# Side-chain changes in a nanobody against a Ferrovum methyltransferase

A histidine, able both to stack against hydrocarbon and to form hydrogen bonds, sits among the leucines of a helix in the methylated-DNA--[protein]-cysteine S-methyltransferase of an unclassified Ferrovum. That helix, with neighbouring strands and a loop, forms the site addressed here by a 119-residue nanobody. All structures and binding outcomes come from computational models of the complex, and none is measured.

The target, possibly a single domain of the protein: MTNSIYFYITRLSPWGYMGVVCEGTTLLRIDVKSSLEELHLFLLSHYPLMEQSNILKTIADEVIHLIHNPTYVIHNAYRLEGTVFQQKVWHAILTIPVGSVKTYQVIAQEIRHTRAVRAVGTACGANPLPFIVPCHRVVGSSGKLGGFGLGIEFKRELLAKEGITYFL

The starting nanobody: QVQLVESGGGLVQPGGSLRLSCAASGFTIRDYIMYWVRQAPGKGPEWLSHMSGSGDDKKYTDSVKGRFTISRDNAKNTLYLQMNSLKPDDTAVYYCVALRISLDGPQYWGQGTQVTVSS

The predicted pose of the binder on its target:
């Protein structure tokens, strides 16, 4: 058992800066902000006792590799922390293969909460591990791309890397 | 070379006030998120408050909100914590921490100052 929370921040061109947060070396959060100060403050708001550690550089490099190579399977351990409902949503999203999308409604049906489509969208936005939990693969109905916590242009680019360009 | 030095601690009765200072040397606090952490005997460290580099964004933990005020004076290179309505539960060593707003973001800790609240 460890109570130590570590973070590491690196540049992620052209979108800004990426931060990773770990308990020990287990990934808990990934975030991207265009401002370095905004990213620091955002991570502190979730983990106020976090400490900078360069040991996490290798973990951040693996996440960057995944961002550029969506068929890559992350090797670093991670842990999803959230409500029972959030866990159901995120685990359903994990089953969406590269090159495929699902709608928020389909996700709601799959977790047997068919009427909770708005709540599924909220859970997608609360995803602590984007890229690993591929919430960019969840889209709106009627050809709409839907939102993305890291920005809609980033979502479009992630999908394009997977051969999904009809939302352009 | 790089140093944070806390001062202003001491013994105070419940309901009293103290003002902690944290003087920085070897770097300019303007580019740093500054924050206060305390550690009570036999307990882990507790984050209390932080302040952005601009000074516009301040946050407090619930147990000190309304009683403590974080501030900085960049010209004097000093961080402050005004502590009012002190309680015995506020007894701890108080640490000043600086986190550089940069990619390689060094983090510096002071040596701490003791605050004791007892009748």
């Amino acid at each position: 058992m460890t109570n130590s929370i570590y973070f590491y921040i690196t540049r992620l061109s052209p979108w800004g800066y990426m931060g990773v947060v770990c308990e020990g070396t287990t990934l808990l959060r990934i975030d991207v902000k265009s401002s370095l100060e905004e990213l620091h403050l955002f991570l502190l708001s979730h983990y106020p006792l976090m400490e900078q550690s360069n040991i996490l550089k290798t973990i951040a490099d693996e996440v960057i590799h995944l961002i550029h190579n969506p068929t890559y399977v992350i090797h670093n351990a991670y842990r999803l922390e959230g409500t029972v409902f959030q866990q159901k949503v995120w685990h359903a999203i994990l089953t969406i293969p590269v090159g495929s999308v699902k709608t928020y409604q389909v996700i709601a049906q799959e977790i047997r909460h068919t009427r909770a489509v708005r709540a599924v969208g909220t859970a997608c936005g609360a995803n602590p591990l984007p890229f690993i939990v591929p919430c960019h693969r969840v889209v709106g109905s009627s050809g709409k791309l839907g939102g993305f916590g890291l920005g809609i242009e980033f979502k479009r680019e992630l999908l394009a890397k997977e051969g999904i360009t009809y939302f352009l | 070379q790089v140093q944070l030095v806390e001062s202003g601690g001491g013994l105070v009765q419940p309901g009293g006030s103290l003002r902690l200072s944290c003087a920085a040397s070897g770097f300019t606090i303007r580019d740093y998120i500054m924050y206060w952490v305390r550690q009570a005997p036999g307990k882990g460290p507790e984050w209390l408050s932080h302040m952005s580099g601009s000074g516009d964004d301040k946050k407090y933990t619930d147990s000190v909100k309304g009683r403590f005020t974080i501030s900085r004076d960049n010209a004097k290179n000093t961080l402050y914590l005004q502590m009012n309505s002190l309680k015995p539960d506020d007894t701890a060593v108080y640490y000043c921490v600086a986190l550089r707003i940069s990619l390689d973001g060094p983090q510096y800790w002071g040596q701490g100052t003791q605050v004791t609240v007892s009748s």

Numbering runs sequentially along each chain and follows no antibody scheme. Every change is in the binder. Each variant is built on the best design so far, called the baseline, and its changes are carried forward only if it improves on that design.

## L103D

Under L103D, predicted binding is far worse. In the baseline, L103 of CDR3 lies against the target's strand residues I9, T10 and Y17, whereas the variant cannot be placed reliably on the target. Aspartate is shorter and charged, and shedding its water against this largely nonpolar patch is probably costly.

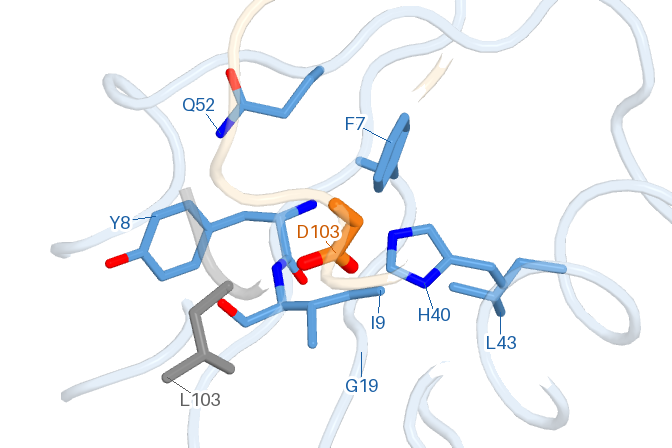
L103D laid onto the baseline pose near target F7, I9 and H40, with the old side chain gray, the new one orange and target residues blue. These views use one predicted model apiece and draw its polar contacts as dashes; the discussion ignores those that don't recur across predictions.

## L99F

With L99F, the binder may well bind less avidly in the model. L99, also in CDR3, rests on target F7 and H40. Phenylalanine might seem a natural partner for these rings, but no dependable pose emerges, which suggests that its larger, rigid side chain fits the space poorly.

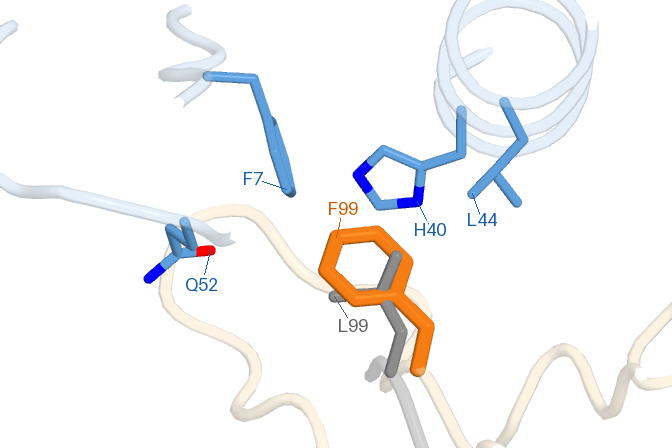
L99F with target F7, H40, L44 and Q52.

## G105H

The G105H variant is predicted to lose much of its affinity. G105 in CDR3 only grazes target Q52, and with histidine the binding position becomes uncertain. So faint a contact does not explain the loss. The loop may need a backbone shape that glycine adopts more easily.

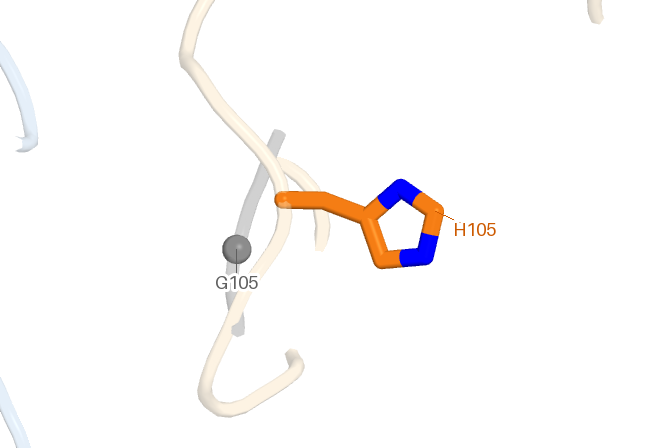
G105H, with no target residue near enough to be drawn.

## Y35S and G53A

What is modeled here is Y35S with G53A, and the pair appears to enhance binding. Y35 in CDR1 brushes target P48 and M50, while serine makes no lasting contact. In CDR2, A53 keeps the backbone hydrogen bond that glycine makes to target E37. Alanine could stiffen the loop around that bond, but the contacts do not account for the gain, and neither change is tested alone. Both enter the baseline.

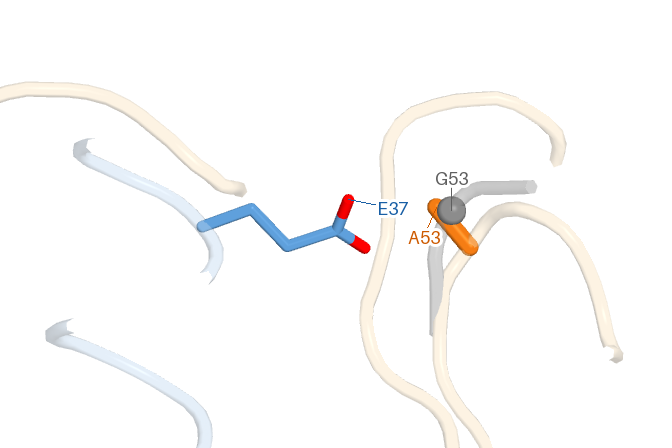
G53A beside target E37.

## S54H and D104E

Assuming the binder acquires S54H and D104E, the complex is expected to be about as stable as before. Position 54 in CDR2 skims target E37 with either side chain. D104 in CDR3 only just reaches target Y8, Q52 and N54, whereas the longer glutamate lies against Y8 and hydrogen-bonds to it. The bond may do little more than replace one to water.

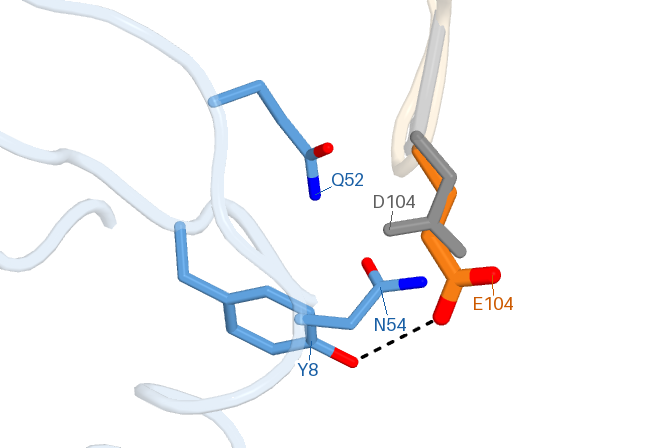
D104E with target Y8, Q52 and N54.

## L103S

For L103S, the prediction is that binding falls sharply. Leucine's packing on target I9, T10 and Y17 gives way to faint contact with I9 and L36, and a new contact between framework P45 and target L49 does not compensate. Serine is uncharged, so the result with aspartate probably reflects more than charge: both remove the hydrocarbon that covers this patch.

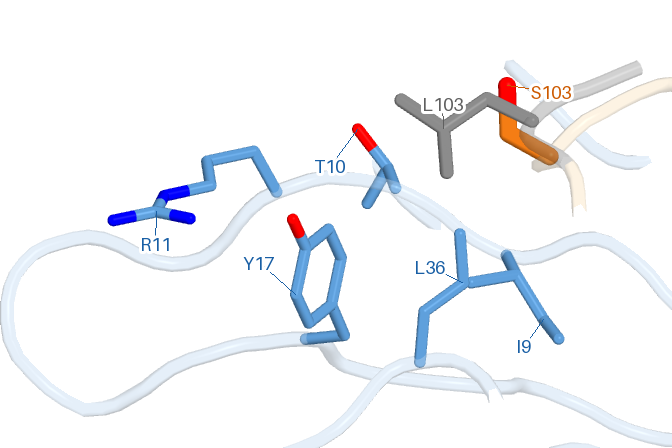
L103S with target I9, T10, Y17 and L36.

## I101V, S102G and D104S

Under I101V, S102G and D104S, all in CDR3, modeled binding is worse. V101 still packs on target L36 and E37, G102 stays as marginal to L36 and H40 as serine is, and S104 retains only a light touch on Q52. Elsewhere, binder P45 replaces W47 on target L49, and binder H50 replaces S52 on target L41. Smaller side chains and a more flexible loop may loosen the fit, though no single change can be blamed.

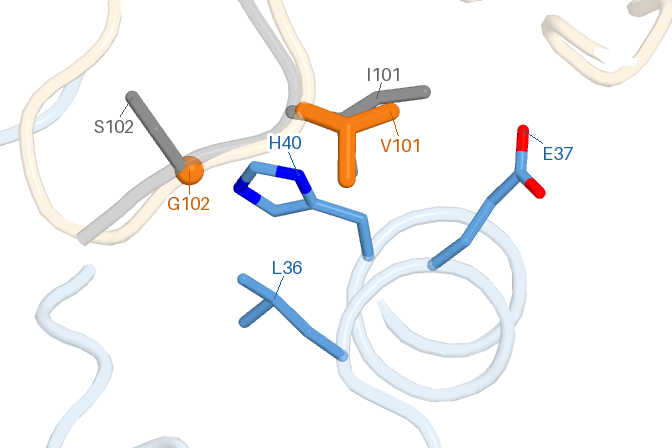
I101V and S102G with target L36, E37 and H40.

## I33V and K59R

With I33V and K59R, the binder is predicted to hold the target less avidly. I33 in CDR1 spans target H40, L41 and L44. Valine, one carbon smaller, lets go of H40, which binder I101 now contacts. In CDR2, arginine loses lysine's slight contact with target S45. Thinner coverage of the helix is a plausible cause, but this variant cannot separate the two changes.

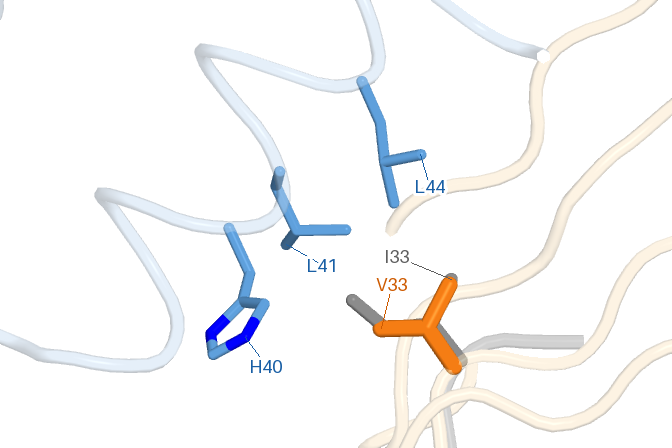
I33V with target H40, L41 and L44.

## H50E, S54G and R100Y

The variant carrying H50E, S54G and R100Y is expected to lose affinity heavily, and its pose is unresolved. In the baseline, H50 of CDR2 packs on target L44, while S54 and CDR3 residue R100 merely approach target E37 and H40, respectively. Placing a carboxylate against leucine is the most obvious chemical liability, although either accompanying change could contribute.

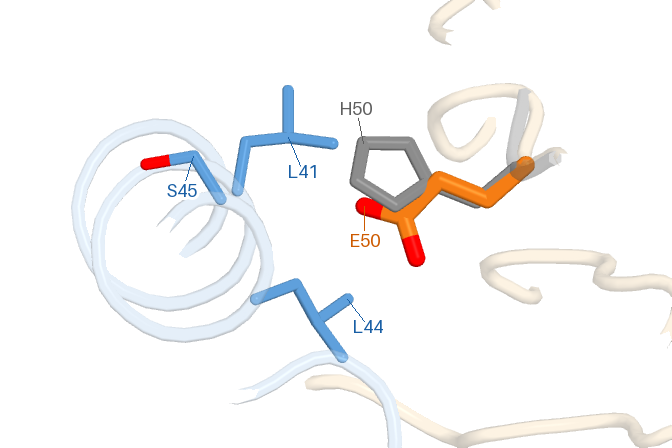
H50E laid onto the baseline pose, with target L41, L44 and S45.

## P106R

Modeling P106R appears to leave binding essentially unaffected. Neither side chain at this CDR3 position keeps contact with the target, which may be why so different a residue is tolerated. Binder L99 slips off target F7 without evident cost, and the baseline retains proline.

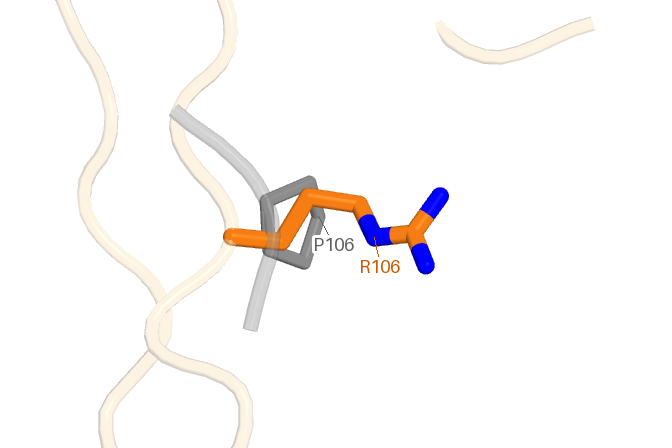
P106R, with no target residue within drawing range.

## K59H, R100Y and D104M

If the binder acquires K59H, R100Y and D104M, the predicted complex is less stable. H59 loses touch with target S45, Y100 stays peripheral to H40, and M104 packs on Y8, Q52 and N54, which aspartate hardly reaches. Backbone hydrogen bonds form from binder S102 to target H40 and from G105 to target Q52. However, L99 leaves target F7, and binder Q107 loses its bond to the backbone of target M50. CDR3 seems to rearrange, with the new contacts failing to repay the overall cost.

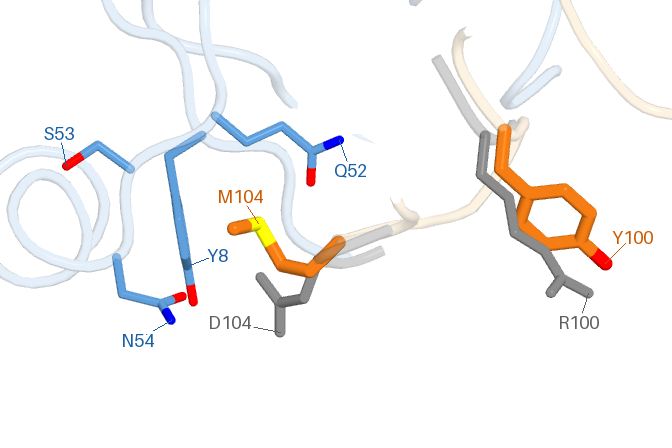
D104M and R100Y with target Y8, Q52, S53 and N54.

## D104F

For D104F, computed binding is about level. The phenyl ring settles on target Y8, replacing aspartate's glancing contacts with Y8, Q52 and N54. As in the variant containing glutamate, reaching Y8 brings no net gain, so this edge of the site seems to offer little to either kind of side chain.

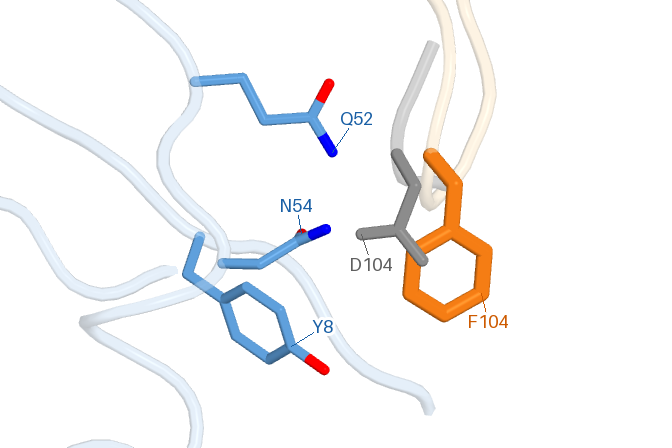
D104F with target Y8, Q52 and N54.

## L103N and D104L

Under L103N and D104L, predicted binding is much poorer, and no trustworthy pose is found. Asparagine puts a polar amide where leucine covers target I9, T10 and Y17, while L104 replaces a residue that scarcely meets the target. Because position 104 tolerates phenylalanine and position 103 tolerates neither aspartate nor serine, L103N is the likelier cause.

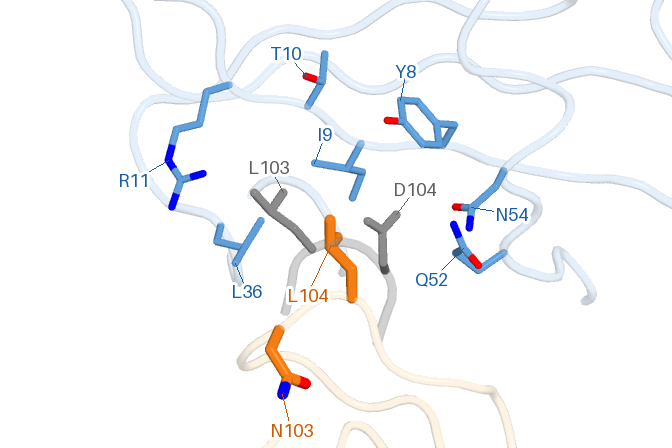
D104L and L103N laid onto the baseline pose, with target Y8, I9, T10 and L36.

## I33V

With I33V alone, the model indicates far less avid binding. Valine keeps target L41 but loses both H40 and L44, despite new packing of binder I101 on H40 and P45 on target L49. Isoleucine's extra reach along the helix therefore seems to matter. This change could account for the decline seen alongside K59R, although the contacts leave it unclear why that pair suffers less.

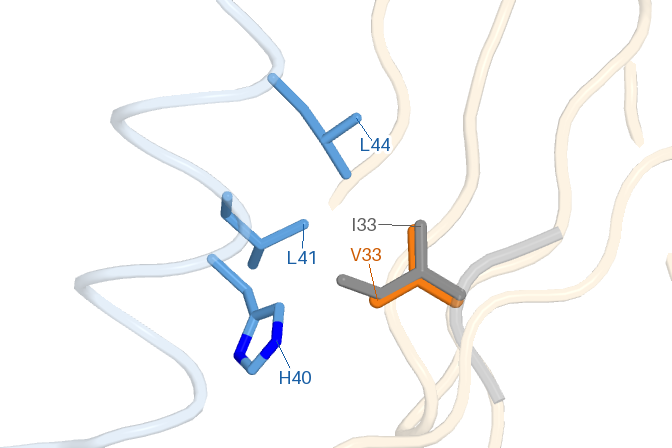
I33V with the target's helical residues H40, L41 and L44.

## L99P, I101N and Q107L

The variant with L99P, I101N and Q107L is predicted to lose a great deal of affinity, and it has no well-defined position on the target. Proline constrains the backbone where L99 meets target F7 and H40, and asparagine brings a polar group to I101's contact with L36 and E37. Q107, also in CDR3, packs on target E51 and hydrogen-bonds to the M50 backbone, a bond that leucine's side chain cannot make. Any of these could contribute.

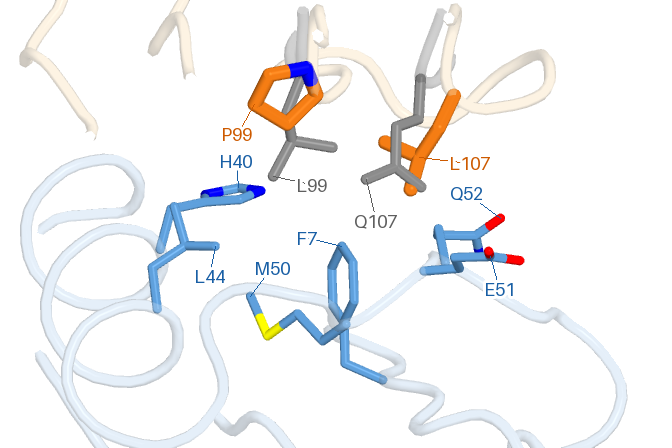
Q107L and L99P laid onto the baseline pose, with target F7, H40, M50 and E51.

## R30S, S35Y and P106R

Modeled together, R30S, S35Y and P106R appear to enhance binding. Position 30 in CDR1 and position 106 have no sustained target contact before or after. The restored Y35, unlike serine, packs on target L44. Binder I33 moves from target H40 and L44 toward E37, P45 replaces W47 on target L49, and S102 gains a backbone hydrogen bond to target H40.

Tyrosine covering a leucine is a plausible benefit, and P106R alone is neutral. Yet the earlier gain includes removing this same tyrosine, so its value may depend on the pose, and R30S could also contribute. All three changes enter the baseline.

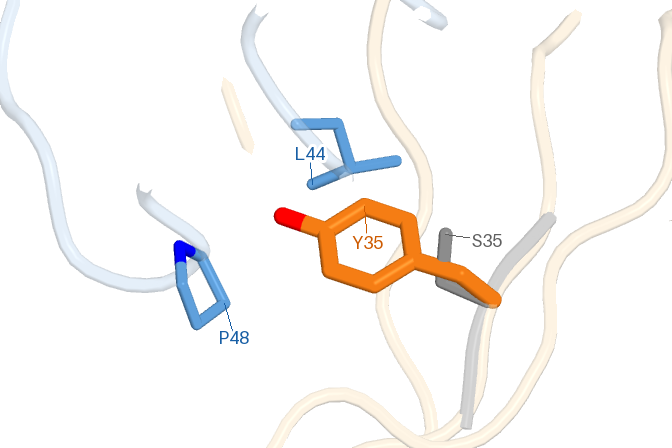
S35Y with target L44 and P48, the old binder laid onto the new pose.

## Q107R

Given Q107R, the complex is expected to be more stable. In the current baseline, Q107 has only a faint contact with target M50, whereas arginine packs on target F7. Its long chain and flat guanidinium group suit an aromatic surface, which probably explains the gain. The change is retained.

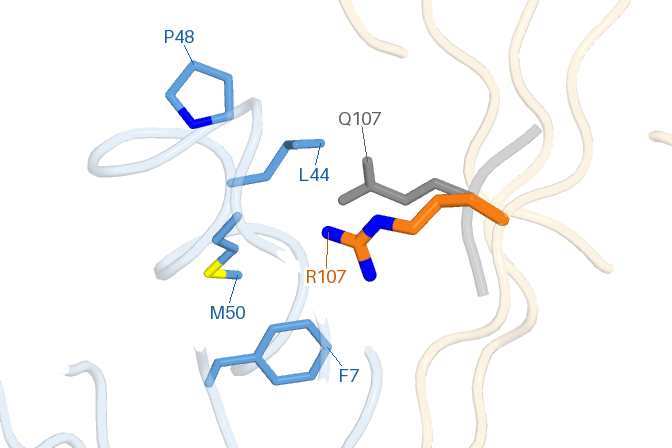
Q107R with target F7, L44, P48 and M50.

## The resulting design

The best design overall differs from the start by R30S, G53A, P106R and Q107R, with position 35 back at tyrosine. Its interface is modeled with confidence, and its predicted binding is far better than that of the starting nanobody.

Its sequence: QVQLVESGGGLVQPGGSLRLSCAASGFTISDYIMYWVRQAPGKGPEWLSHMSASGDDKKYTDSVKGRFTISRDNAKNTLYLQMNSLKPDDTAVYYCVALRISLDGRRYWGQGTQVTVSS

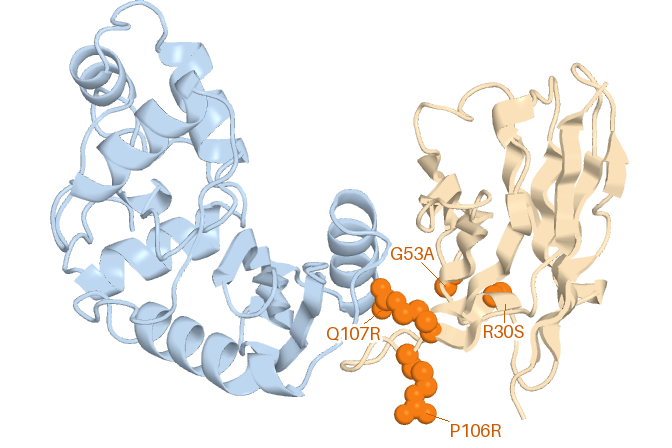
The whole final complex, with the target pale blue, the binder pale orange and side chains that differ from the start as orange spheres.

## What the target wants from a binder

The predictions favor close, mostly nonpolar coverage of the target's helix and adjacent strands. The clearest preferences are for binder L103 on target I9, T10, Y17 and L36, for isoleucine over valine at 33 beside target L41, and for leucine over phenylalanine at 99 against target H40. Arginine is favored over glutamine at 107, where it reaches target F7.

Binder I101, Y35 and H50 cover the helix from L36 to L44, while framework V37, P45 and W47 meet target P48 and L49. Backbone hydrogen bonds join A53 to target E37 and S102 to target H40. These residues belong to the favored interface, but their individual contributions are not isolated.

The models argue against polar or charged residues at 103, a shorter side chain at 33, added bulk at 99 and histidine in place of G105. Glutamate at 50 and asparagine at 101 are suspect, though tested only in combination. Positions 104 and 106 tolerate very different side chains, and extra contact with target Y8 brings no predicted advantage.